# Reading side-chain replacements in a minibinder for ScpB

The target is the bacterial SMC-Scp complex subunit ScpB: MGKMNLKSQIEAILFAVPEPVSPGRIAGVLGIKPDEVRRIVSLLNQEYREQERPYIIKEVSGGFIMYTLPEYGDIIAGVLGKKYTKLSRASMVTLAIIAYKQPVPKSEIDRIRGVDSQASIQTLLEADLIKVVGRGEGIGHPYLYGTTKKFLEIFKLKSLKDLPPINDEDSPLFSAGRDNLSQEG

The starting binder, 70 residues with three helices: MSVTKVELFLYILIFAYILFKNGGGGSSEYEERLFSIMDRFFDIEDDDDDEEELEELMEELIELRKAVRQ

Computed backbone of the complex, before any changes:
Amino acid sequence: MGKMNLKSQIEAILFAVPEPVSPGRIAGVLGIKPDEVRRIVSLLNQEYREQERPYIIKEVSGGFIMYTLPEYGDIIAGVLGKKYTKLSRASMVTLAIIAYKQPVPKSEIDRIRGVDSQASIQTLLEADLIKVVGRGEGIGHPYLYGTTKKFLEIFKLKSLKDLPPINDEDSPLFSAGRDNLSQEG
Amino acid sequence: MSVTKVELFLYILIFAYILFKNGGGGSSEYEERLFSIMDRFFDIEDDDDDEEELEELMEELIELRKAVRQ
């Protein structure tokens, strides 16, 4: 009576929670040991393979999360109309301007691009690559845009200070990131 | 050694900013070449062996940067 189907409980947690959940956290909620959680996850994955189910539980950063198998990616993308969004040419340029000029108003982005940036700004906001970081002191107190934490994560940057410098003479575009200039041991 | 896809993306962004901060490089030819590099970058699939194509795009970006700097 008191023990419900532990496999179903663990599966329900991992199906419903869209981020990694540690074995310790699962174990605490269910009143079992973390080693038992790991054993049951292994059993679930074996059953998924035997039953040809389209998903698997992976361990990421010390937590379990459920993913669909890679071979189903094309079918899923077909239904979703390409879940990931390629950045358009306009959005790429707009993102670049914001990354290097932030905090920056739309009018300055428009001036640099020579065209209206409203659509590309909206696209980047929806993608969570930029955000409003304040308002300017000029006429109309325009919104000021900057990059998000997601931008830093995508580019593997600890902070904005790690963006390559704009100075052409020292540009890393031609050397530093690939040249292994620090060849000393 | 090979260029990573994330690394190439960052360099595309840097160059796009450099090109456009100065009025788009002065011609649509440079913009078209940059956009061609962008389009081809997004066509590279993550699970393919892309090292050769990533290097080719990086080399094209470097050549474009050099041409614009003149």

The site on ScpB is largely helical, with nonpolar residues such as M92, A96 and F155 and charged ones such as K86, R89 and K101. Below, residues numbered above 70 are the target's, and the rest are the binder's. All structures and binding effects are computed estimates that no experiment has tested.

## V3→I and F20→E

Problem: What follows from V3→I near the N-terminus and F20→E in helix 1?

Solution: The modelled interaction gets much weaker, with no reliable placement of the binder. V3 had no lasting contact, whereas F20 rested on V93. A charge beside that nonpolar residue may be costly, though the replacements are not tested separately.

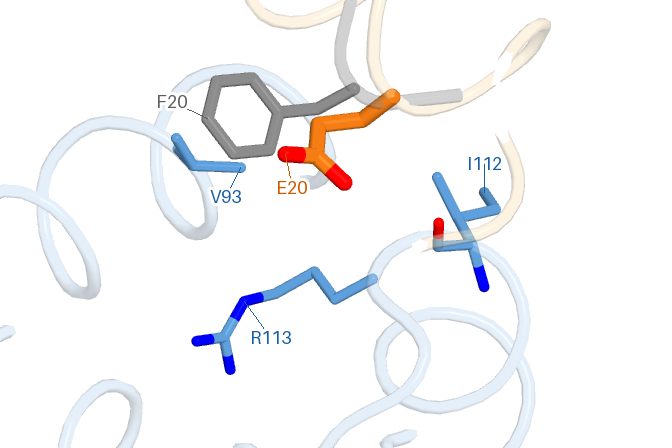
F20→E near target V93, I112 and R113, with the old side chain gray, the new one orange and target residues blue. Throughout, dashed lines are the polar contacts of just the one model drawn; the text follows the consensus of the predictions, so the two can differ.

## F35→L and D39→E

Problem: How does helix 2 take F35→L with D39→E?

Solution: Predicted binding weakens sharply, and the binder's position becomes uncertain. F35 lay against R89, while D39 formed a salt bridge with it. The replacements preserve nonpolar character and charge respectively, so shape and reach may matter here.

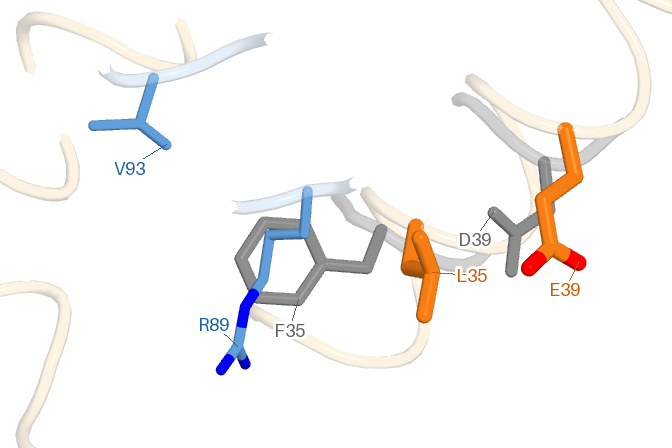
F35→L and D39→E near target R89 and V93.

## L13→F and R65→I

Problem: What about L13→F in helix 1 with R65→I in helix 3?

Solution: The modelled interaction is far weaker, leaving no trustworthy arrangement to inspect. L13 sat among M92, L95, A96 and F155, and R65 lay on L173 and F174. Either replacement could spoil the fit.

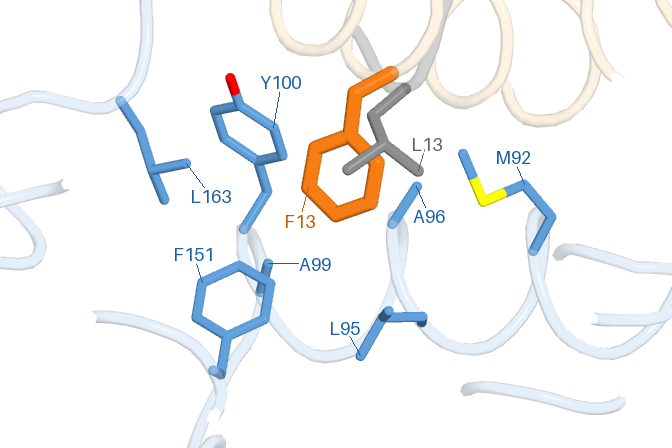
L13→F among target M92, L95, A96 and F151.

## A16→T, F20→Y and R65→Y

Problem: What do A16→T and F20→Y in helix 1 do alongside R65→Y?

Solution: The modelled interaction gets stronger, and this mutant becomes the best design so far. T16 packs against V93 and A96, which alanine only grazed. Y20 keeps V93, and Y65 keeps L173 and F174. Elsewhere, V6 reaches K156, and F9 reaches Y84 and I154. Fuller packing plausibly helps, but no single replacement can take the credit.

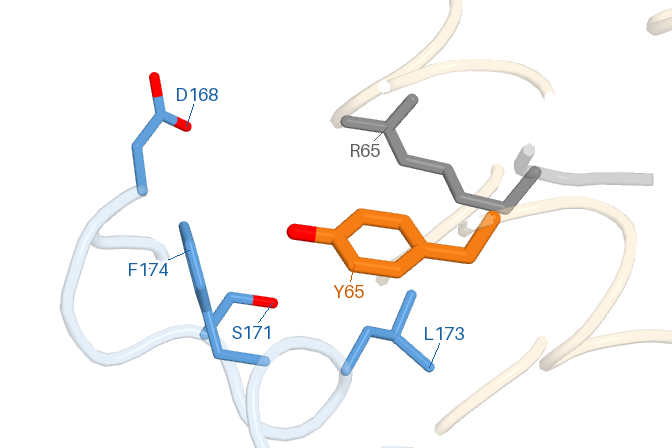
R65→Y near target D168, L173 and F174.

## L10→A and Y20→M

Problem: How does helix 1 respond to L10→A and Y20→M?

Solution: Predicted binding weakens, so both are dropped. L10 leaned on F155, whereas alanine merely brushes Y100 and P164. M20 still meets V93. Y11 gains P164, but F9 loses I154, I14 loses P172 and F42 loses L87. The shorter residue at 10 may leave nonpolar surface uncovered.

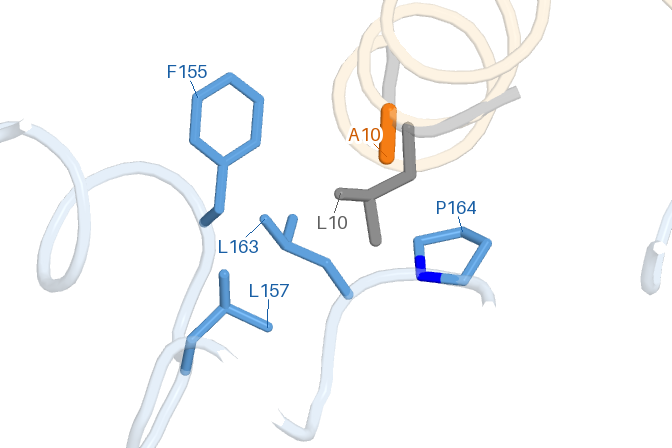
L10→A near target F155, L157 and P164.

## K21→E and F42→M

Problem: What comes of K21→E in helix 1 and F42→M in helix 2?

Solution: This pair strengthens the modelled interaction and is carried forward. K21 hardly reached I112, while E21 forms a salt bridge with K101. M42 retains the contacts with K86, L87 and M92. Y20 gains R113 and M38 gains R89, although V6 loses K156, F9 loses I154 and L13 loses F151. The new charge pairing is a possible cause, but it is not isolated.

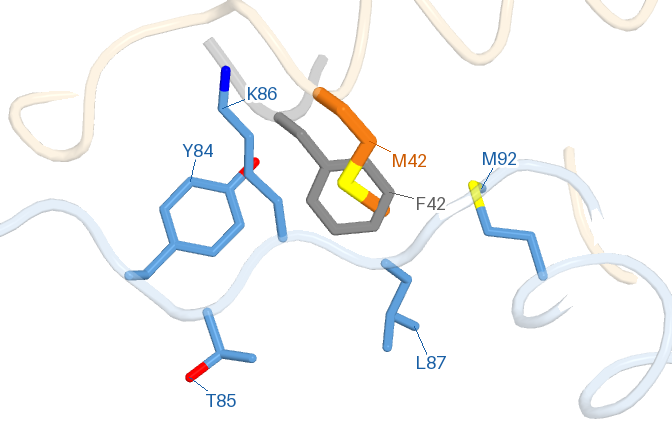
F42→M near target K86, L87 and M92.

## L13→F and E59→L

Problem: How does L13→F fare with E59→L in helix 3?

Solution: The modelled interaction is weaker than in the best design so far, which stays. F13 keeps L95 and A96 but exchanges F155 for A99 and F151, and V6 regains K156. Neither residue at 59 holds a target contact. Both mutants containing F13 lose ground, suggesting that the ring fits less well than leucine.

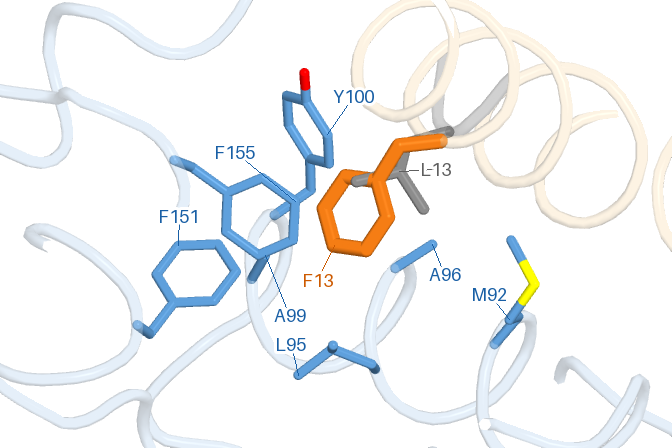
L13→F among target L95, A96, A99, F151 and F155.

## E21→L and D39→T

Problem: What happens with E21→L in helix 1 and D39→T in helix 2?

Solution: Predicted binding falls steeply, and no dependable bound structure emerges. Neutral side chains cannot keep the salt bridges from E21 to K101 and D39 to R89. Earlier designs docked without E21, which casts some suspicion on the loss of D39.

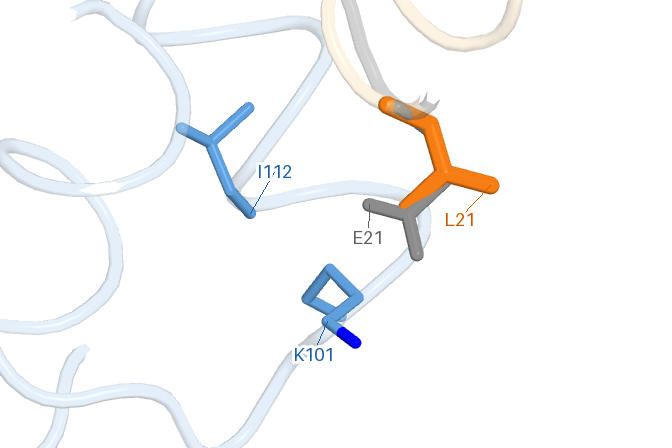
E21→L near target K101 and I112, with the mutant superimposed on the earlier design's pose.

## F35→Q and F41→L

Problem: What is the effect of F35→Q and F41→L, both in helix 2?

Solution: A much weaker modelled interaction results, with the binder's placement unresolved. F35 covered R89, while F41 only skimmed Y84. An aromatic face can lie along an arginine side chain, and glutamine may be a poor substitute, though F41→L could also contribute.

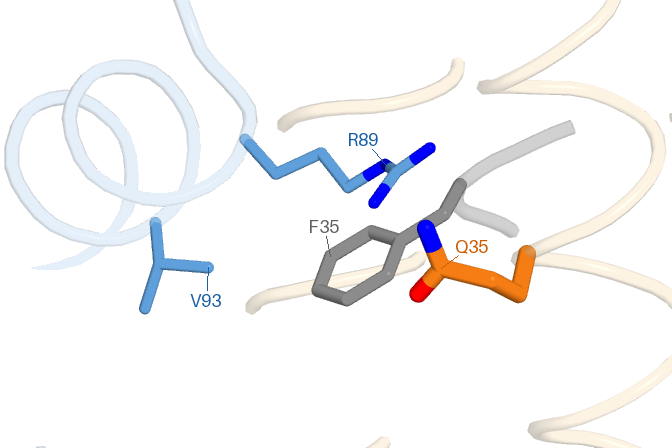
F35→Q near target R89 and V93.

## L10→Y, L13→A and E51→F

Problem: What if L10→Y and L13→A in helix 1 accompany E51→F in helix 3?

Solution: The modelled interaction weakens greatly. Y10 keeps P164 but loses F155. A13 only grazes A96 and Y100, where leucine engaged L95, A96 and F155. Position 51 stays clear of the target. The binder shifts, parting V6 from F155, Y17 from A96 and I18 from I166. The leucines probably help seat helix 1.

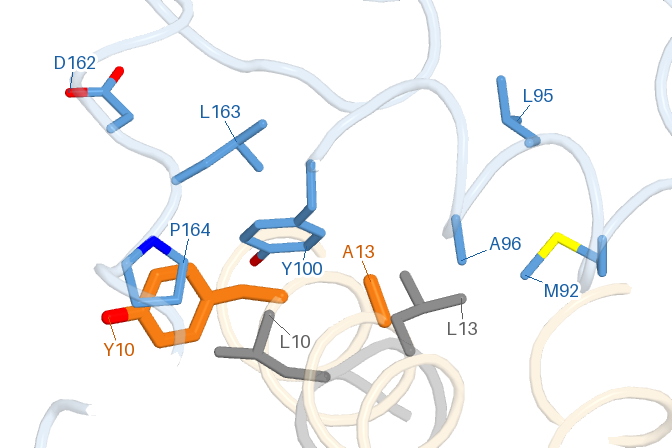
L10→Y and L13→A near target L95, A96, Y100 and P164.

## K5→Y and F35→V

Problem: Where do K5→Y in helix 1 and F35→V in helix 2 lead?

Solution: They lead to far weaker predicted binding. Y5 gives up the contact K5 made with Y84. V35 still touches R89, but the binder moves and Y20 loses R113. Leucine, glutamine and valine at 35 all accompany large losses, suggesting that the ring matters, although each comes with another replacement.

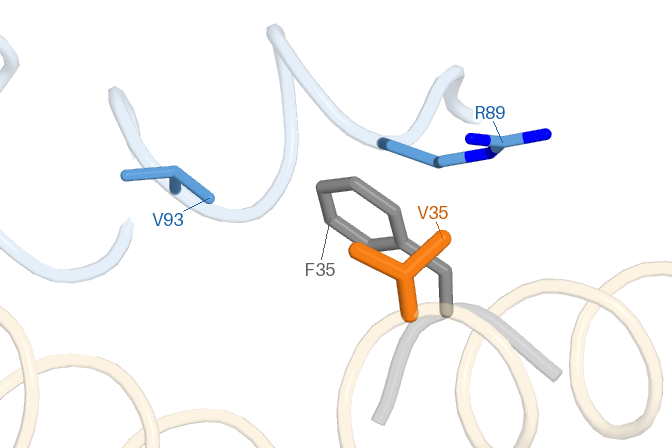
F35→V near target R89 and V93.

## Y17→I and E21→Q

Problem: How do Y17→I and E21→Q, a turn apart in helix 1, affect binding?

Solution: The modelled interaction gets weaker. I17 keeps Y100 and I166 and picks up I97, but loses A96 and K101. Q21 touches K101 without a salt bridge. The binder shifts, and L13 leaves F155. Losing either tyrosine's broad surface or the charge pairing could be responsible.

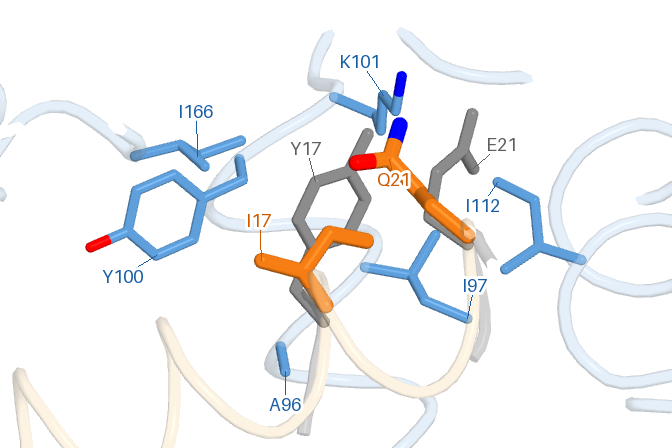
Y17→I and E21→Q near target A96, I97, Y100, K101 and I166.

## I14→A and E51→L

Problem: What results from I14→A in helix 1 and E51→L in helix 3?

Solution: The modelled interaction grows stronger, making this the best design so far. A14 meets Y100 and P164 as isoleucine did, and position 51 still has no steady contact. The binder shifts, V6 regains K156, and D47 approaches the similarly charged D74. Alanine may let the helix settle more comfortably, but the contacts do not clearly explain the gain.

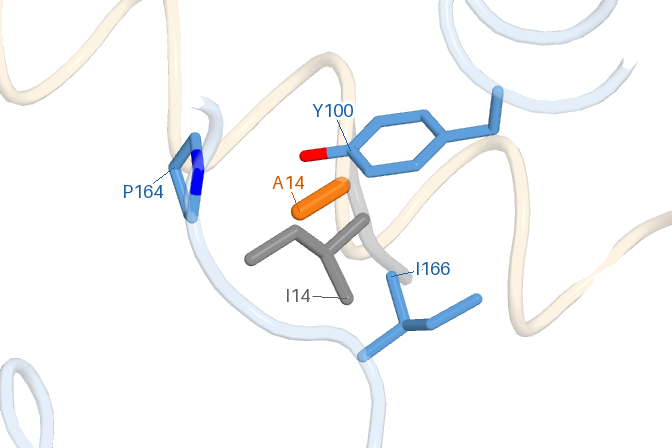
I14→A near target Y100, P164 and I166.

## F9→Y and Y20→E

Problem: What does helix 1 make of F9→Y with Y20→E?

Solution: Predicted binding is weaker, and neither replacement is kept. Y9 retains M92 and F155. E20 keeps V93 but loses I112 and R113. New contacts, from Y17 to I97, D39 to R89 and a backbone hydrogen bond between M1 and K156, do not compensate. Glutamate and methionine at 20 appear only in weaker mutants, consistent with a preference for a ring.

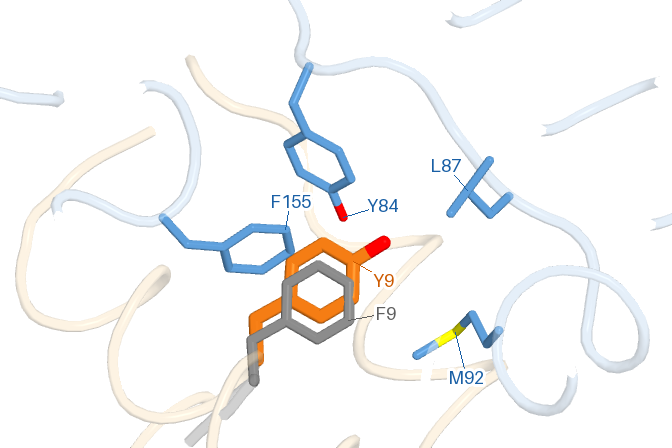
F9→Y near target Y84, M92 and F155.

## M38→Q and I62→V

Problem: How do M38→Q in helix 2 and I62→V in helix 3 play out?

Solution: The modelled interaction weakens, leaving the best design so far unchanged. M38 lay against R89 and M92, while Q38 keeps only M92. Position 62 trades a glancing contact with R178 for equally light ones with L173, A176 and G177. A polar amide may suit this spot less well than methionine.

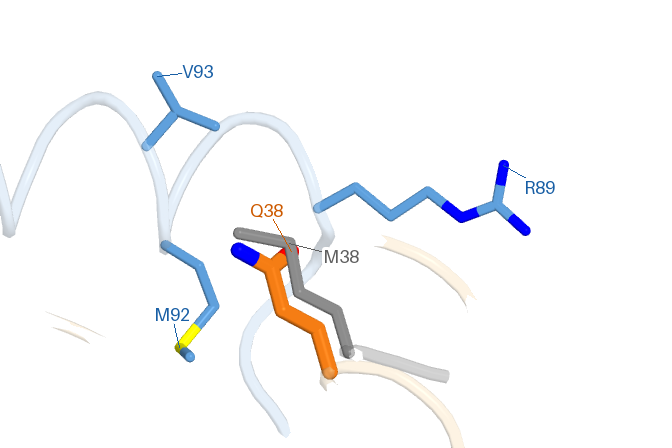
M38→Q near target R89, M92 and V93.

## The resulting design

The best design overall carries I14→A, A16→T, F20→Y, K21→E, F42→M, E51→L and R65→Y: MSVTKVELFLYILAFTYILYENGGGGSSEYEERLFSIMDRFMDIEDDDDDLEELEELMEELIELYKAVRQ

Its modelled interaction is much stronger than the starting binder's, and the interface is confidently predicted.

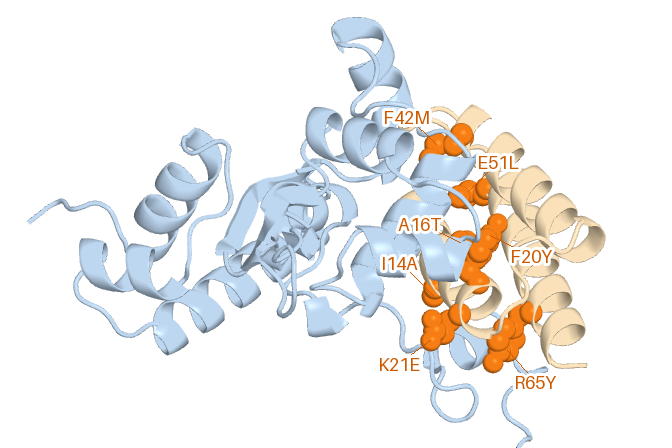
The whole final complex, with the target pale blue, the binder pale orange and side chains that differ from the start as orange spheres.

## What ScpB wants from a binder

The predictions favor a largely nonpolar face on helix 1, with V6, F9, L10 and L13 around F155, a small residue at 14 and threonine against V93 and A96. They favor aromatic rings at 17, beside Y100 and K101, and at 20, across V93, I112 and R113. E21 arrives with a gain, but its salt bridge is not among the final contacts.

On helix 2, the favored arrangement surrounds R89 with F35, M38 and D39, puts M42 on L87 and M92, and pairs D43 with K86. On helix 3, Y65 rests on F174 and hydrogen-bonds to D168, which also pairs with R69. The acidic loop residues D47 to D49 remain near D74, a possible repulsion left untested.

The predictions argue against resizing the leucines at 10 and 13, removing the rings at 17, 20 and 35, making 38 polar or altering D39. Since every mutant combines replacements, these preferences remain inferences.